An arginine stands out from a helix of ZapA, a cell division protein from Desulfovibrio, with glutamates and leucines close by and a histidine in the adjoining loop. This patch is the site for the antibody Fv examined here.

Target sequence: MSLDNASRLTVLGTEIFFRPGADLERFRTVIGMVEERFAELKLRSHGAQTKDILLTYLALGLADDLLQAQKEQANVQNRIQNLLTQIEESESL

Starting design: VH: EVQLVQSGAEVKKPGESLKISCKGSGYTFTNRFIGWVRQMPGKGLEWMGIIYPGSGYARYSPSFQGQVTISADKSITTAYLQWSSLKASDTAMYYCARREIDEDIVAFDLWGQGTLVTVSS VL: DIVMTQTPLSSPVTLGQPASISCRSSQSQGLLLDEPYYSWLQQRPGQPPRLLIYEVSNRASGVPDRFSGSGAGTDFTLKISRVEAEDVGVYYCMQNDYRSRTFGGGTKVEIK

Co-folded model of the target and the binder:
């Protein structure tokens, strides 16, 4: 495993390595999201929480957002299918 | 002094692009959030989105996602709100607001003076 | 999404009398550290919004002590003990959740 060919970006003061050819523009967006949420959690804690606790809340919040997005996507698919069925029934009449 | 100063009023036609600004001074710009708020004539306040200038990441309210772009330039301590193609329904007053990071205040405590955008054919 | 329901829509008040504005939030479904913070804004005619109360009950700098905030759970109240002419304007409750920010519909306070 060689890090000499890896791309490097800094996340919360830590250097993170990406495989060659990684979409760094997309990962800069991901890093921005992570840093924005970490800053929010840090402010809300008033400095009372360690970095490990803040990262745990961050991870849980992102996982919850993912589950909600997956649920919403499934709901949209169902609504599209219902509309297509209504259109097919209307056309057969 | 600590302040947010917005760019001046704009009169535009539908289909034109526009970028309005919010300059923060007297505080550390990169570690405080800047939000954008729309107020349509005679209406209430609506959150459009928020940016963390330290990372440049912006987050949008669902009704504004894809409608505007929020950005920041750290080198001149300025946040921006931008339309690629204005509509008459974009006629409104637009405010920027800063979220204080002081441990005693968790709120948007500093507001710009507003930028009136008028879009008419 | 957290919905802020604000009442009344209009509050005409005799000068020197008290005013009371209520706000109810739909509950946040999330982590304890991420619970929403609640604030009140004042917007005088022709002016930008101004922070009045933060974190339910704390007055912002320069806000007179005739303004007070209180609340528990999802129900919050802004009180003006003796309304003055300069208090005319629209008042908004606001939540700041880590995922979202939303306003109440506003309450217009005016002298009758």
């Amino acid at each position: 495993m060689s890090l000499d060919n890896a791309s490097r970006l800094t996340v919360l003061g830590t250097e993170i390595f990406f495989r060659p050819g990684a979409d760094l523009e997309r990962f800069r967006t991901v890093i921005g999201m992570v840093e924005e949420r970490f800053a929010e959690l840090k402010l809300r804690s008033h400095g009372a929480q360690t970095k490990d606790i803040l990262l745990t809340y961050l991870a849980l919040g992102l996982a919850d957002d993912l589950l909600q997005a997956q649920k919403e996507q499934a709901n949209v698919q169902n609504r599209i299918q219902n509309l297509l069925t209504q259109i097919e029934e209307s056309e057969s009449l | 002094e600590v302040q947010l100063v917005q760019s001046g009023a704009e009169v535009k036609k539908p289909g034109e692009s526009l970028k309005i600004s919010c300059k923060g001074s007297g505080y550390t710009f990169t570690n405080r959030f800047i939000g954008w708020v729309r107020q349509m004539p005679g209406k209430g306040l609506e959150w459009m989105g928020i940016i963390y200038p330290g990372s440049g990441y912006a987050r949008y309210s669902p009704s504004f996602q894809g409608q505007v772009t929020i950005s920041a330039d750290k080198s001149i301590t300025t946040a921006y709100l931008q339309w690629s193609s204005l509509k008459a329904s974009d006629t409104a007053m637009y405010y920027c607001a800063r979220r204080e990071i002081d441990e005693d205040i968790v709120a948007f405590d500093l507001w710009g003076q507003g930028t009136l955008v008028t879009v008419s054919s | 999404d957290i919905v802020m329901t604000q009442t009344p829509l209009s509050s005409p008040v005799t000068l020197g009398q008290p005013a009371s504005i209520s706000c109810r939030s739909s509950q946040s479904q999330g982590l304890l550290l991420d619970e929403p913070y609640y604030s009140w804004l004042q917007q005088r005619p022709g002016q930008p919004p101004r922070l009045l109360i933060y974190e339910v009950s704390n007055r912002a700098s320069g806000v007179p002590d005739r303004f007070s905030g209180s609340g528990a759970g999802t129900d919050f109240t802004l009180k003006i003990s003796r309304v003055e002419a300069e208090d005319v304007g629209v008042y908004y409750c606001m939540q700041n959740d880590y995922r979202s920010r939303t306003f109440g519909g506003g309450t217009k306070v005016e002298i009758k």

All structures and changes in binding are computed predictions, not measurements. Binder residues carry HC (heavy chain) or LC (light chain) and are numbered sequentially along each chain, not by an antibody scheme. Unprefixed residues, like that arginine, R44, belong to the target. Each mutant is made from, and compared with, the incumbent, the best design so far.

HC D104, in CDR-H3, has no steady contact with the target. Is the HC D104→G mutant predicted to bind less well than the incumbent?

Result: No, about as well, and the incumbent stays. The glycine gains a backbone hydrogen bond to H46 while HC E103 loses its own, so the loop seems to make an even trade.

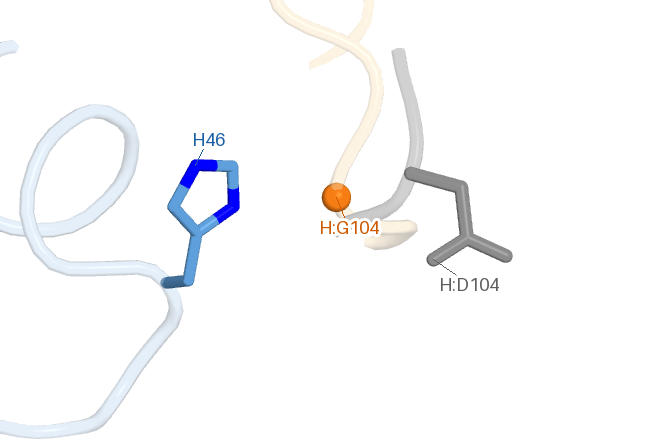
HC D104→G beside H46, with the old side chain in gray, the new residue in orange and the target in blue. The close-ups each come from a single predicted structure, whose polar contacts are dashed; only those that persist from model to model count as bonds in the text.

LC L33, in CDR-L1, rests against L41, R44, S45 and Y57. On predicted binding, is LC L33→Q one to keep or toss?

Result: Toss; modelled binding worsens. The mutant cannot be placed reliably on the target. A polar amide is probably a poor substitute for leucine beside the nonpolar surfaces of L41 and Y57.

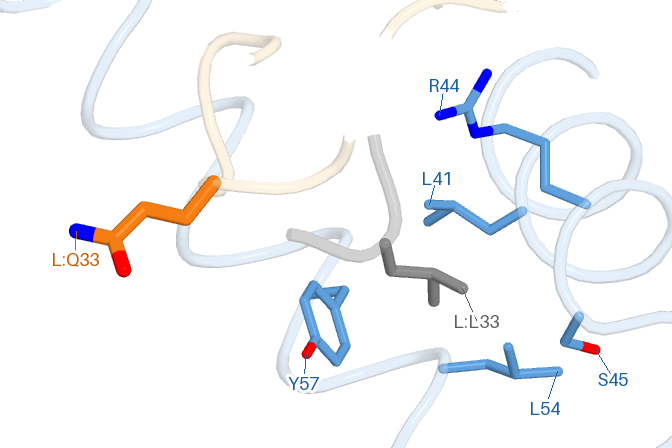
LC L33→Q, laid onto the earlier design's pose, among L41, R44, S45, L54 and Y57.

HC Y52 lies against E36 and A39, while LC D34 grazes L41 and R44. Is predicted binding lower or higher after HC Y52→R + LC D34→Q?

Result: Much lower, and the binding geometry becomes uncertain. Losing a flat ring from the helix surface is a plausible cause, but the effects of the two replacements cannot be separated.

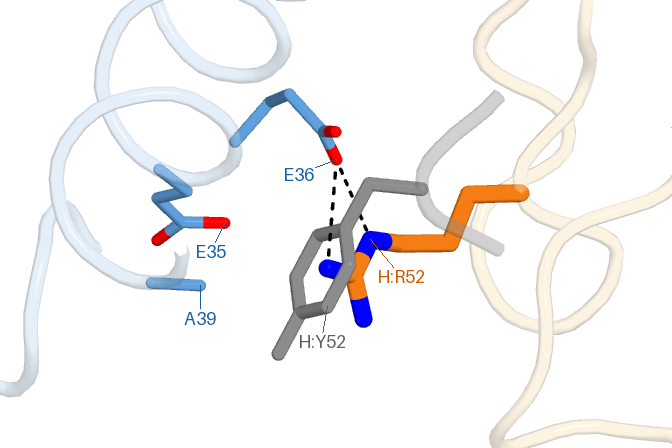
HC Y52→R with target residues E35, E36 and A39.

HC Y57, in CDR-H2, covers G32, M33 and E36. Is HC Y57→M expected to weaken binding?

Result: Yes, greatly. No dependable model of the complex emerges. Because G32 has no side chain, it leaves a flat spot on the helix, which a ring presumably covers better than flexible methionine can.

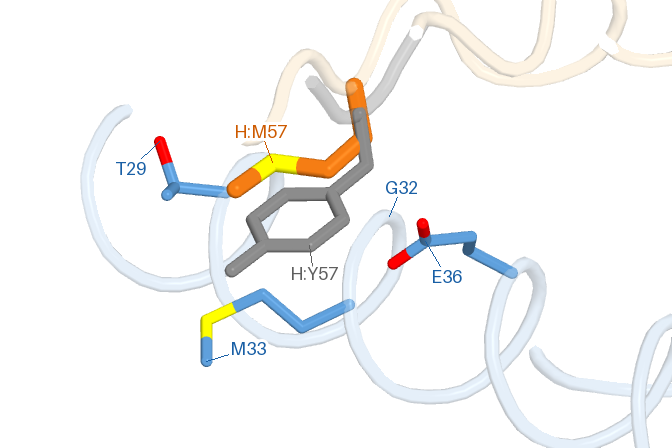
HC Y57→M with T29, G32, M33 and E36.

Tryptophan puts a larger ring system where that tyrosine meets G32, M33 and E36. HC Y57→W: keep or toss?

Result: Toss; predicted binding falls sharply. The new contacts are unresolved, but aromatic character alone is evidently not enough. The indole may be too wide for this spot.

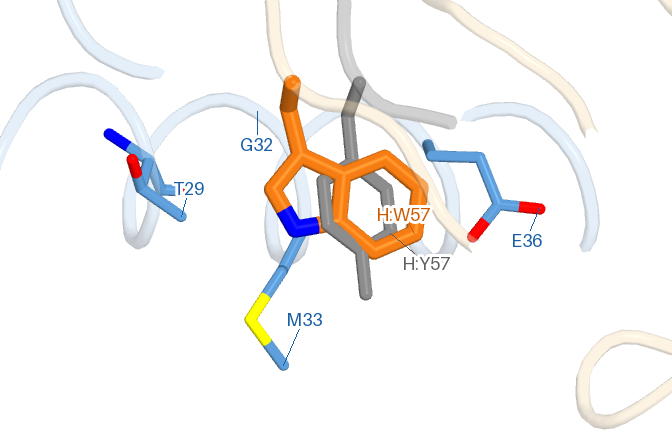
HC Y57→W beside T29, G32, M33 and E36.

LC L33 touches L41, R44, S45 and Y57, and LC Y37 leans on R44 and hydrogen-bonds to its backbone. Is computed binding lower or higher after LC L33→F + LC Y37→L?

Result: Neither; essentially the same, so the incumbent stays. The phenylalanine exchanges L41 for Q49. The leucine still touches R44 but lacks the hydrogen bond, while LC E55 gains one to H46. Gains and losses may cancel.

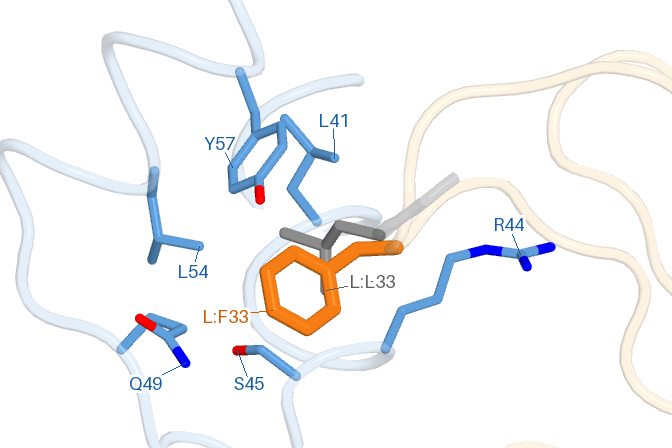
LC L33→F among L41, R44, S45, Q49, L54 and Y57.

HC Y57→F removes only the hydroxyl from the ring over G32, M33 and E36. Does this mutant bind less well in the model?

Result: No, just as well, though it is not adopted. Phenylalanine touches the same residues. Set beside methionine and tryptophan, it suggests that the position needs a six-membered ring and can spare the hydroxyl.

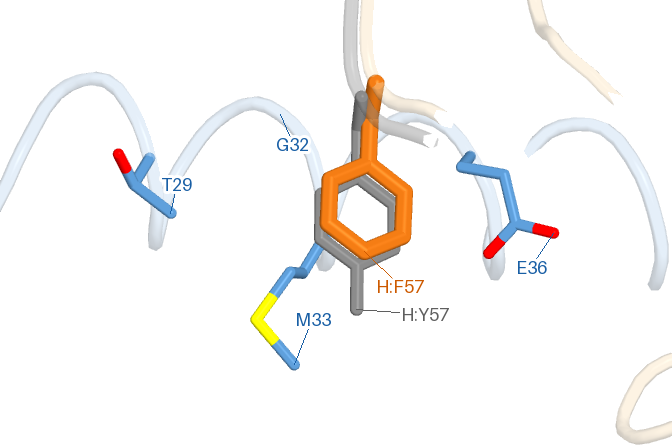
HC Y57→F with T29, G32, M33 and E36.

LC Q29 makes no lasting target contact, whereas LC L33 sits against L41, R44, S45 and Y57. LC Q29→L + LC L33→F: keep or toss?

Result: Either. Predicted binding is about level, and the incumbent stands. LC L29 stays out of contact, while the phenylalanine adds Q49 and L54. LC L32 takes over from LC L31 against Y57, and hydrogen bonds from LC E35 to R44 and LC Y98 to R37 disappear. The extra packing may be paid for by this rearrangement.

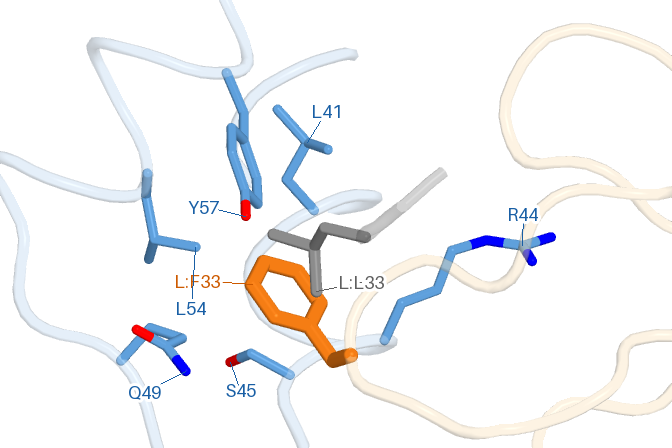
LC L33→F with L41, R44, S45, Q49, L54 and Y57, the old binder laid onto the new pose.

HC R99, in CDR-H3, forms a salt bridge with E40. Is predicted affinity lower or higher after HC R99→A?

Result: Lower, with no trustworthy structure to inspect. Alanine removes both the charge and most of the side chain, so the cost could come from vacated space and need not reflect the lost salt bridge.

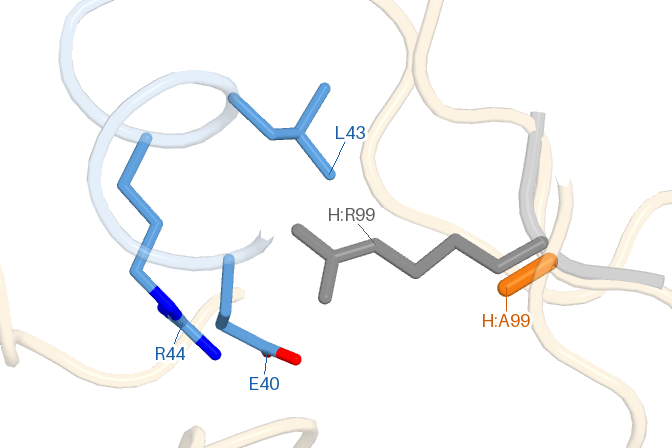
HC R99→A with E40, L43 and R44.

LC P36 brushes R44, and LC R99, in CDR-L3, forms salt bridges with D64 and D65. Is LC P36→E + LC R99→Q predicted to bind less well than the incumbent?

Result: Yes, less well, and its placement is unclear. Removing proline may loosen CDR-L1, or glutamine may offer too little in exchange for the salt bridges. Neither replacement can be blamed alone.

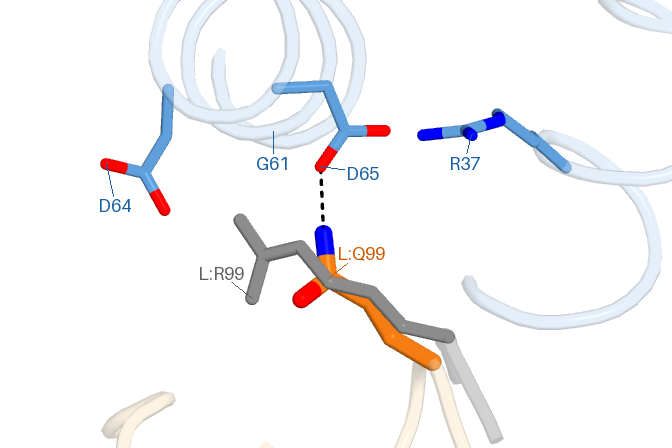
LC R99→Q with R37, G61, D64 and D65.

LC Y98 hydrogen-bonds to R37 and lies along both R37 and E40. LC Y98→K: keep or toss?

Result: Toss; computed binding worsens. The model settles on no clear arrangement. Lysine lacks the ring's broad face and would bring positive charge near R37, and either could hurt.

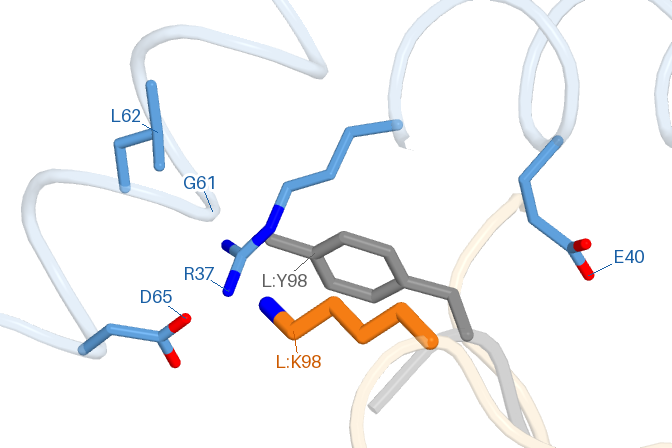
LC Y98→K among R37, E40, G61, L62 and D65.

HC R99→M swaps the arginine paired with E40 for a long, uncharged side chain. Is modelled binding lower or higher?

Result: Higher, and this mutant becomes the incumbent. Methionine settles against L43, LC N96 gains a hydrogen bond to R44, and HC R59 no longer sits near the like charge of R37. Contacts from HC E103 to H46 and LC L33 to L41 are lost. Given alanine's poorer showing, nonpolar reach seems to matter more here than charge.

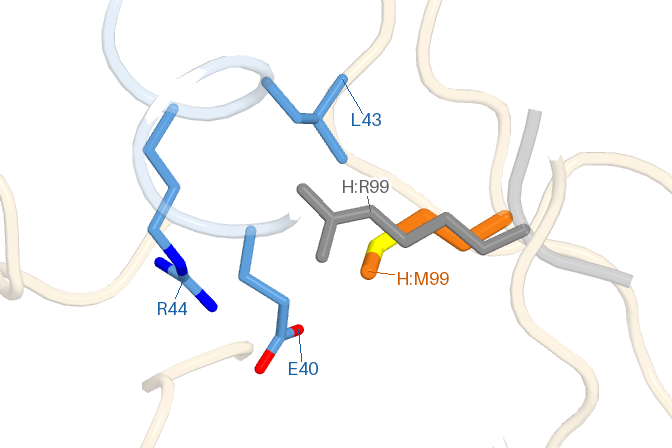
HC R99→M beside E40, L43 and R44.

In the new incumbent, LC L33 touches S45 and Y57. Is the LC L33→K mutant expected to bind less well?

Result: Yes, far less well. Lysine finds no stable contact, HC Y52 leaves E35, and HC R59 is again close to R37. As with glutamine, the likely lesson is that this patch prefers a hydrophobic partner.

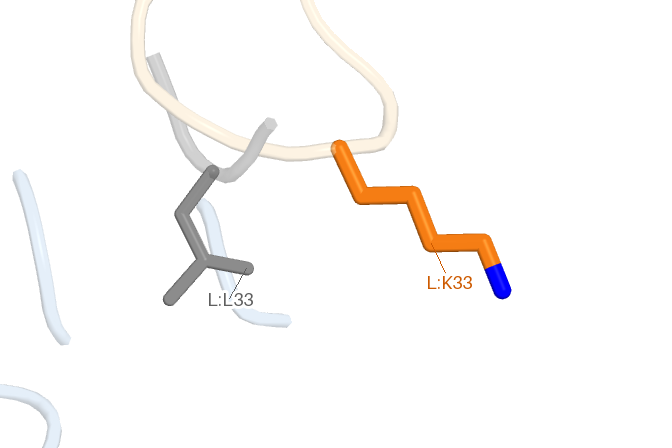
LC L33→K, the old binder laid onto the new pose, with no target residue near enough to draw.

LC L32 only skims the target's Y57. LC L32→P: keep or toss?

Result: Keep; predicted binding improves, making this the incumbent. Proline now rests against Y57. Its ring suits an aromatic face, and its restricted backbone may also hold CDR-L1 in a favorable shape.

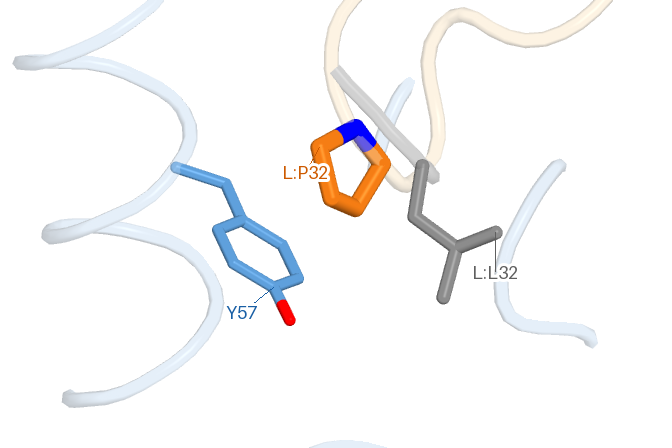
LC L32→P beside the target's Y57.

HC D104 now touches H46 and shares a backbone hydrogen bond with it. In this setting, is predicted binding lower or higher after HC D104→G?

Result: Neither; essentially the same, and the aspartate stays. Glycine preserves the backbone hydrogen bond. In both backgrounds, the side chain appears to contribute little.

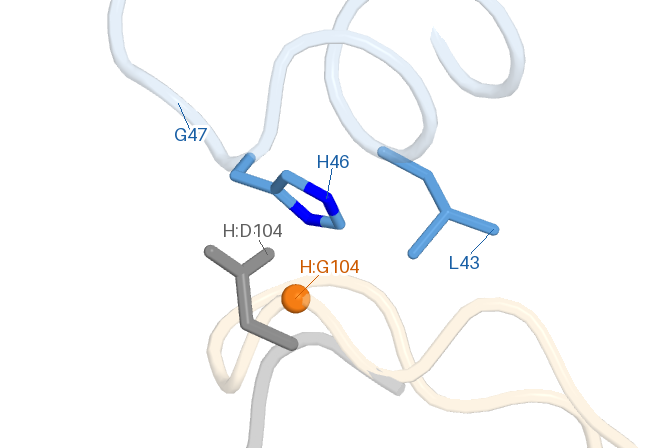
HC D104→G with L43, H46 and G47.

HC R32, in CDR-H1, has no persistent contact with ZapA. Does the HC R32→S mutant bind less well in the model?

Result: No, it is predicted to bind better and becomes the incumbent. Serine makes no steady contact either. Elsewhere, HC I101 reaches A39 and LC L31 reaches D64, while HC F33 and HC R59 lose their packing against E36. These shifts do not clearly explain the gain.

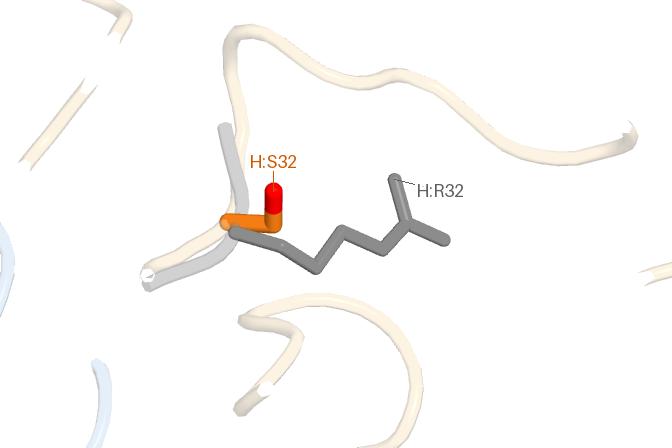
HC R32→S, with no target residue near enough to draw.

HC E100 lightly touches L43. LC R99 pairs with D64 and D65 but also lies near the positive R37. HC E100→S + LC R99→Y: keep or toss?

Result: Keep; computed binding improves, and both replacements enter the incumbent. The tyrosine hydrogen-bonds to R37 and D65 and lies against D65. The serine still only grazes L43. HC I101 gains packing with L43 and HC R59 with E36, while LC L31 leaves D64. A neutral residue that can donate and accept hydrogen bonds may suit these mixed charges, though neither replacement is tested alone.

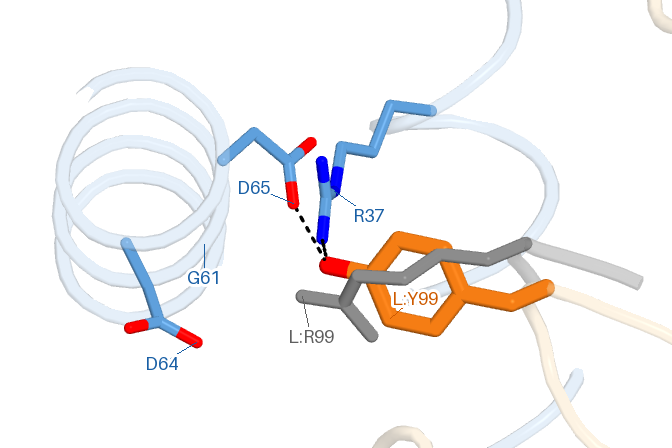
LC R99→Y with R37, G61, D64 and D65.

LC N96 holds R44 through hydrogen bonds, including a backbone bond. Is predicted binding lower or higher after LC N96→R?

Result: Lower, so the asparagine stays. The arginine forms a salt bridge with E40 but gives up those hydrogen bonds and sits close to the like charge of R44. That cost apparently also outweighs changes elsewhere: HC F33 regains E36, LC L33 gains a backbone hydrogen bond to R44, and LC R101 is no longer near R44.

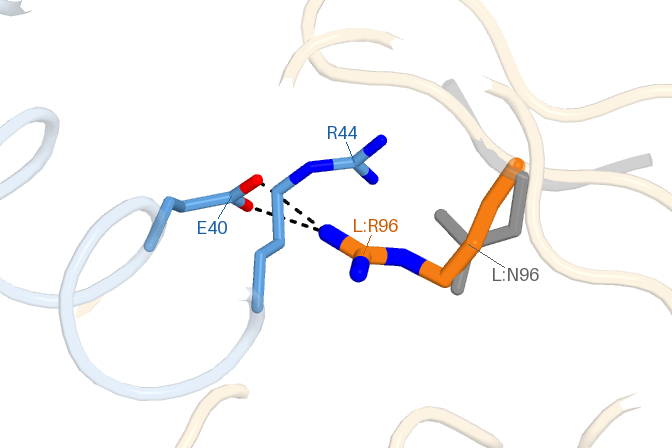
LC N96→R with E40 and R44.

The best design overall carries HC R32→S + HC R99→M + HC E100→S + LC L32→P + LC R99→Y. It is predicted to bind far better than the start, and its interface is modelled with confidence.

Final design: VH: EVQLVQSGAEVKKPGESLKISCKGSGYTFTNSFIGWVRQMPGKGLEWMGIIYPGSGYARYSPSFQGQVTISADKSITTAYLQWSSLKASDTAMYYCARMSIDEDIVAFDLWGQGTLVTVSS VL: DIVMTQTPLSSPVTLGQPASISCRSSQSQGLPLDEPYYSWLQQRPGQPPRLLIYEVSNRASGVPDRFSGSGAGTDFTLKISRVEAEDVGVYYCMQNDYYSRTFGGGTKVEIK

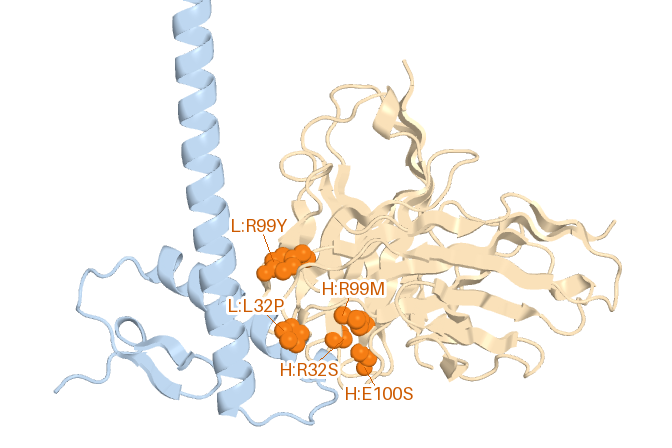
The whole final complex, with the target pale blue, the binder pale orange and the side chains that differ from the start as orange spheres.

Against this target, the predictions favor aromatic rings laid along the helix from G32 to E40, supplied by HC F33, HC Y52, HC Y57 and LC Y98. Shape appears critical at HC 57, where tyrosine or phenylalanine serves. They also favor nonpolar contact near the target's leucines and Y57: methionine at HC 99, proline at LC 32 and leucine at LC 33, where phenylalanine is tolerated in paired replacements.

Around the target's arginines, the predictions lean toward neutral hydrogen-bonding groups, with LC N96 and LC Y37 at R44 and LC Y99 between R37 and D65, though that last tyrosine shares its credit with HC S100. Serine is preferred to arginine at HC 32 for reasons that remain unclear. Salt bridges persist through HC R59, LC D34 and LC R101, but adding one does not guarantee better predicted binding. The replacements to avoid are methionine or tryptophan at HC 57, alanine at HC 99, polar or charged side chains at LC 33, and positive charge at LC 96 or LC 98, next to R44 and R37.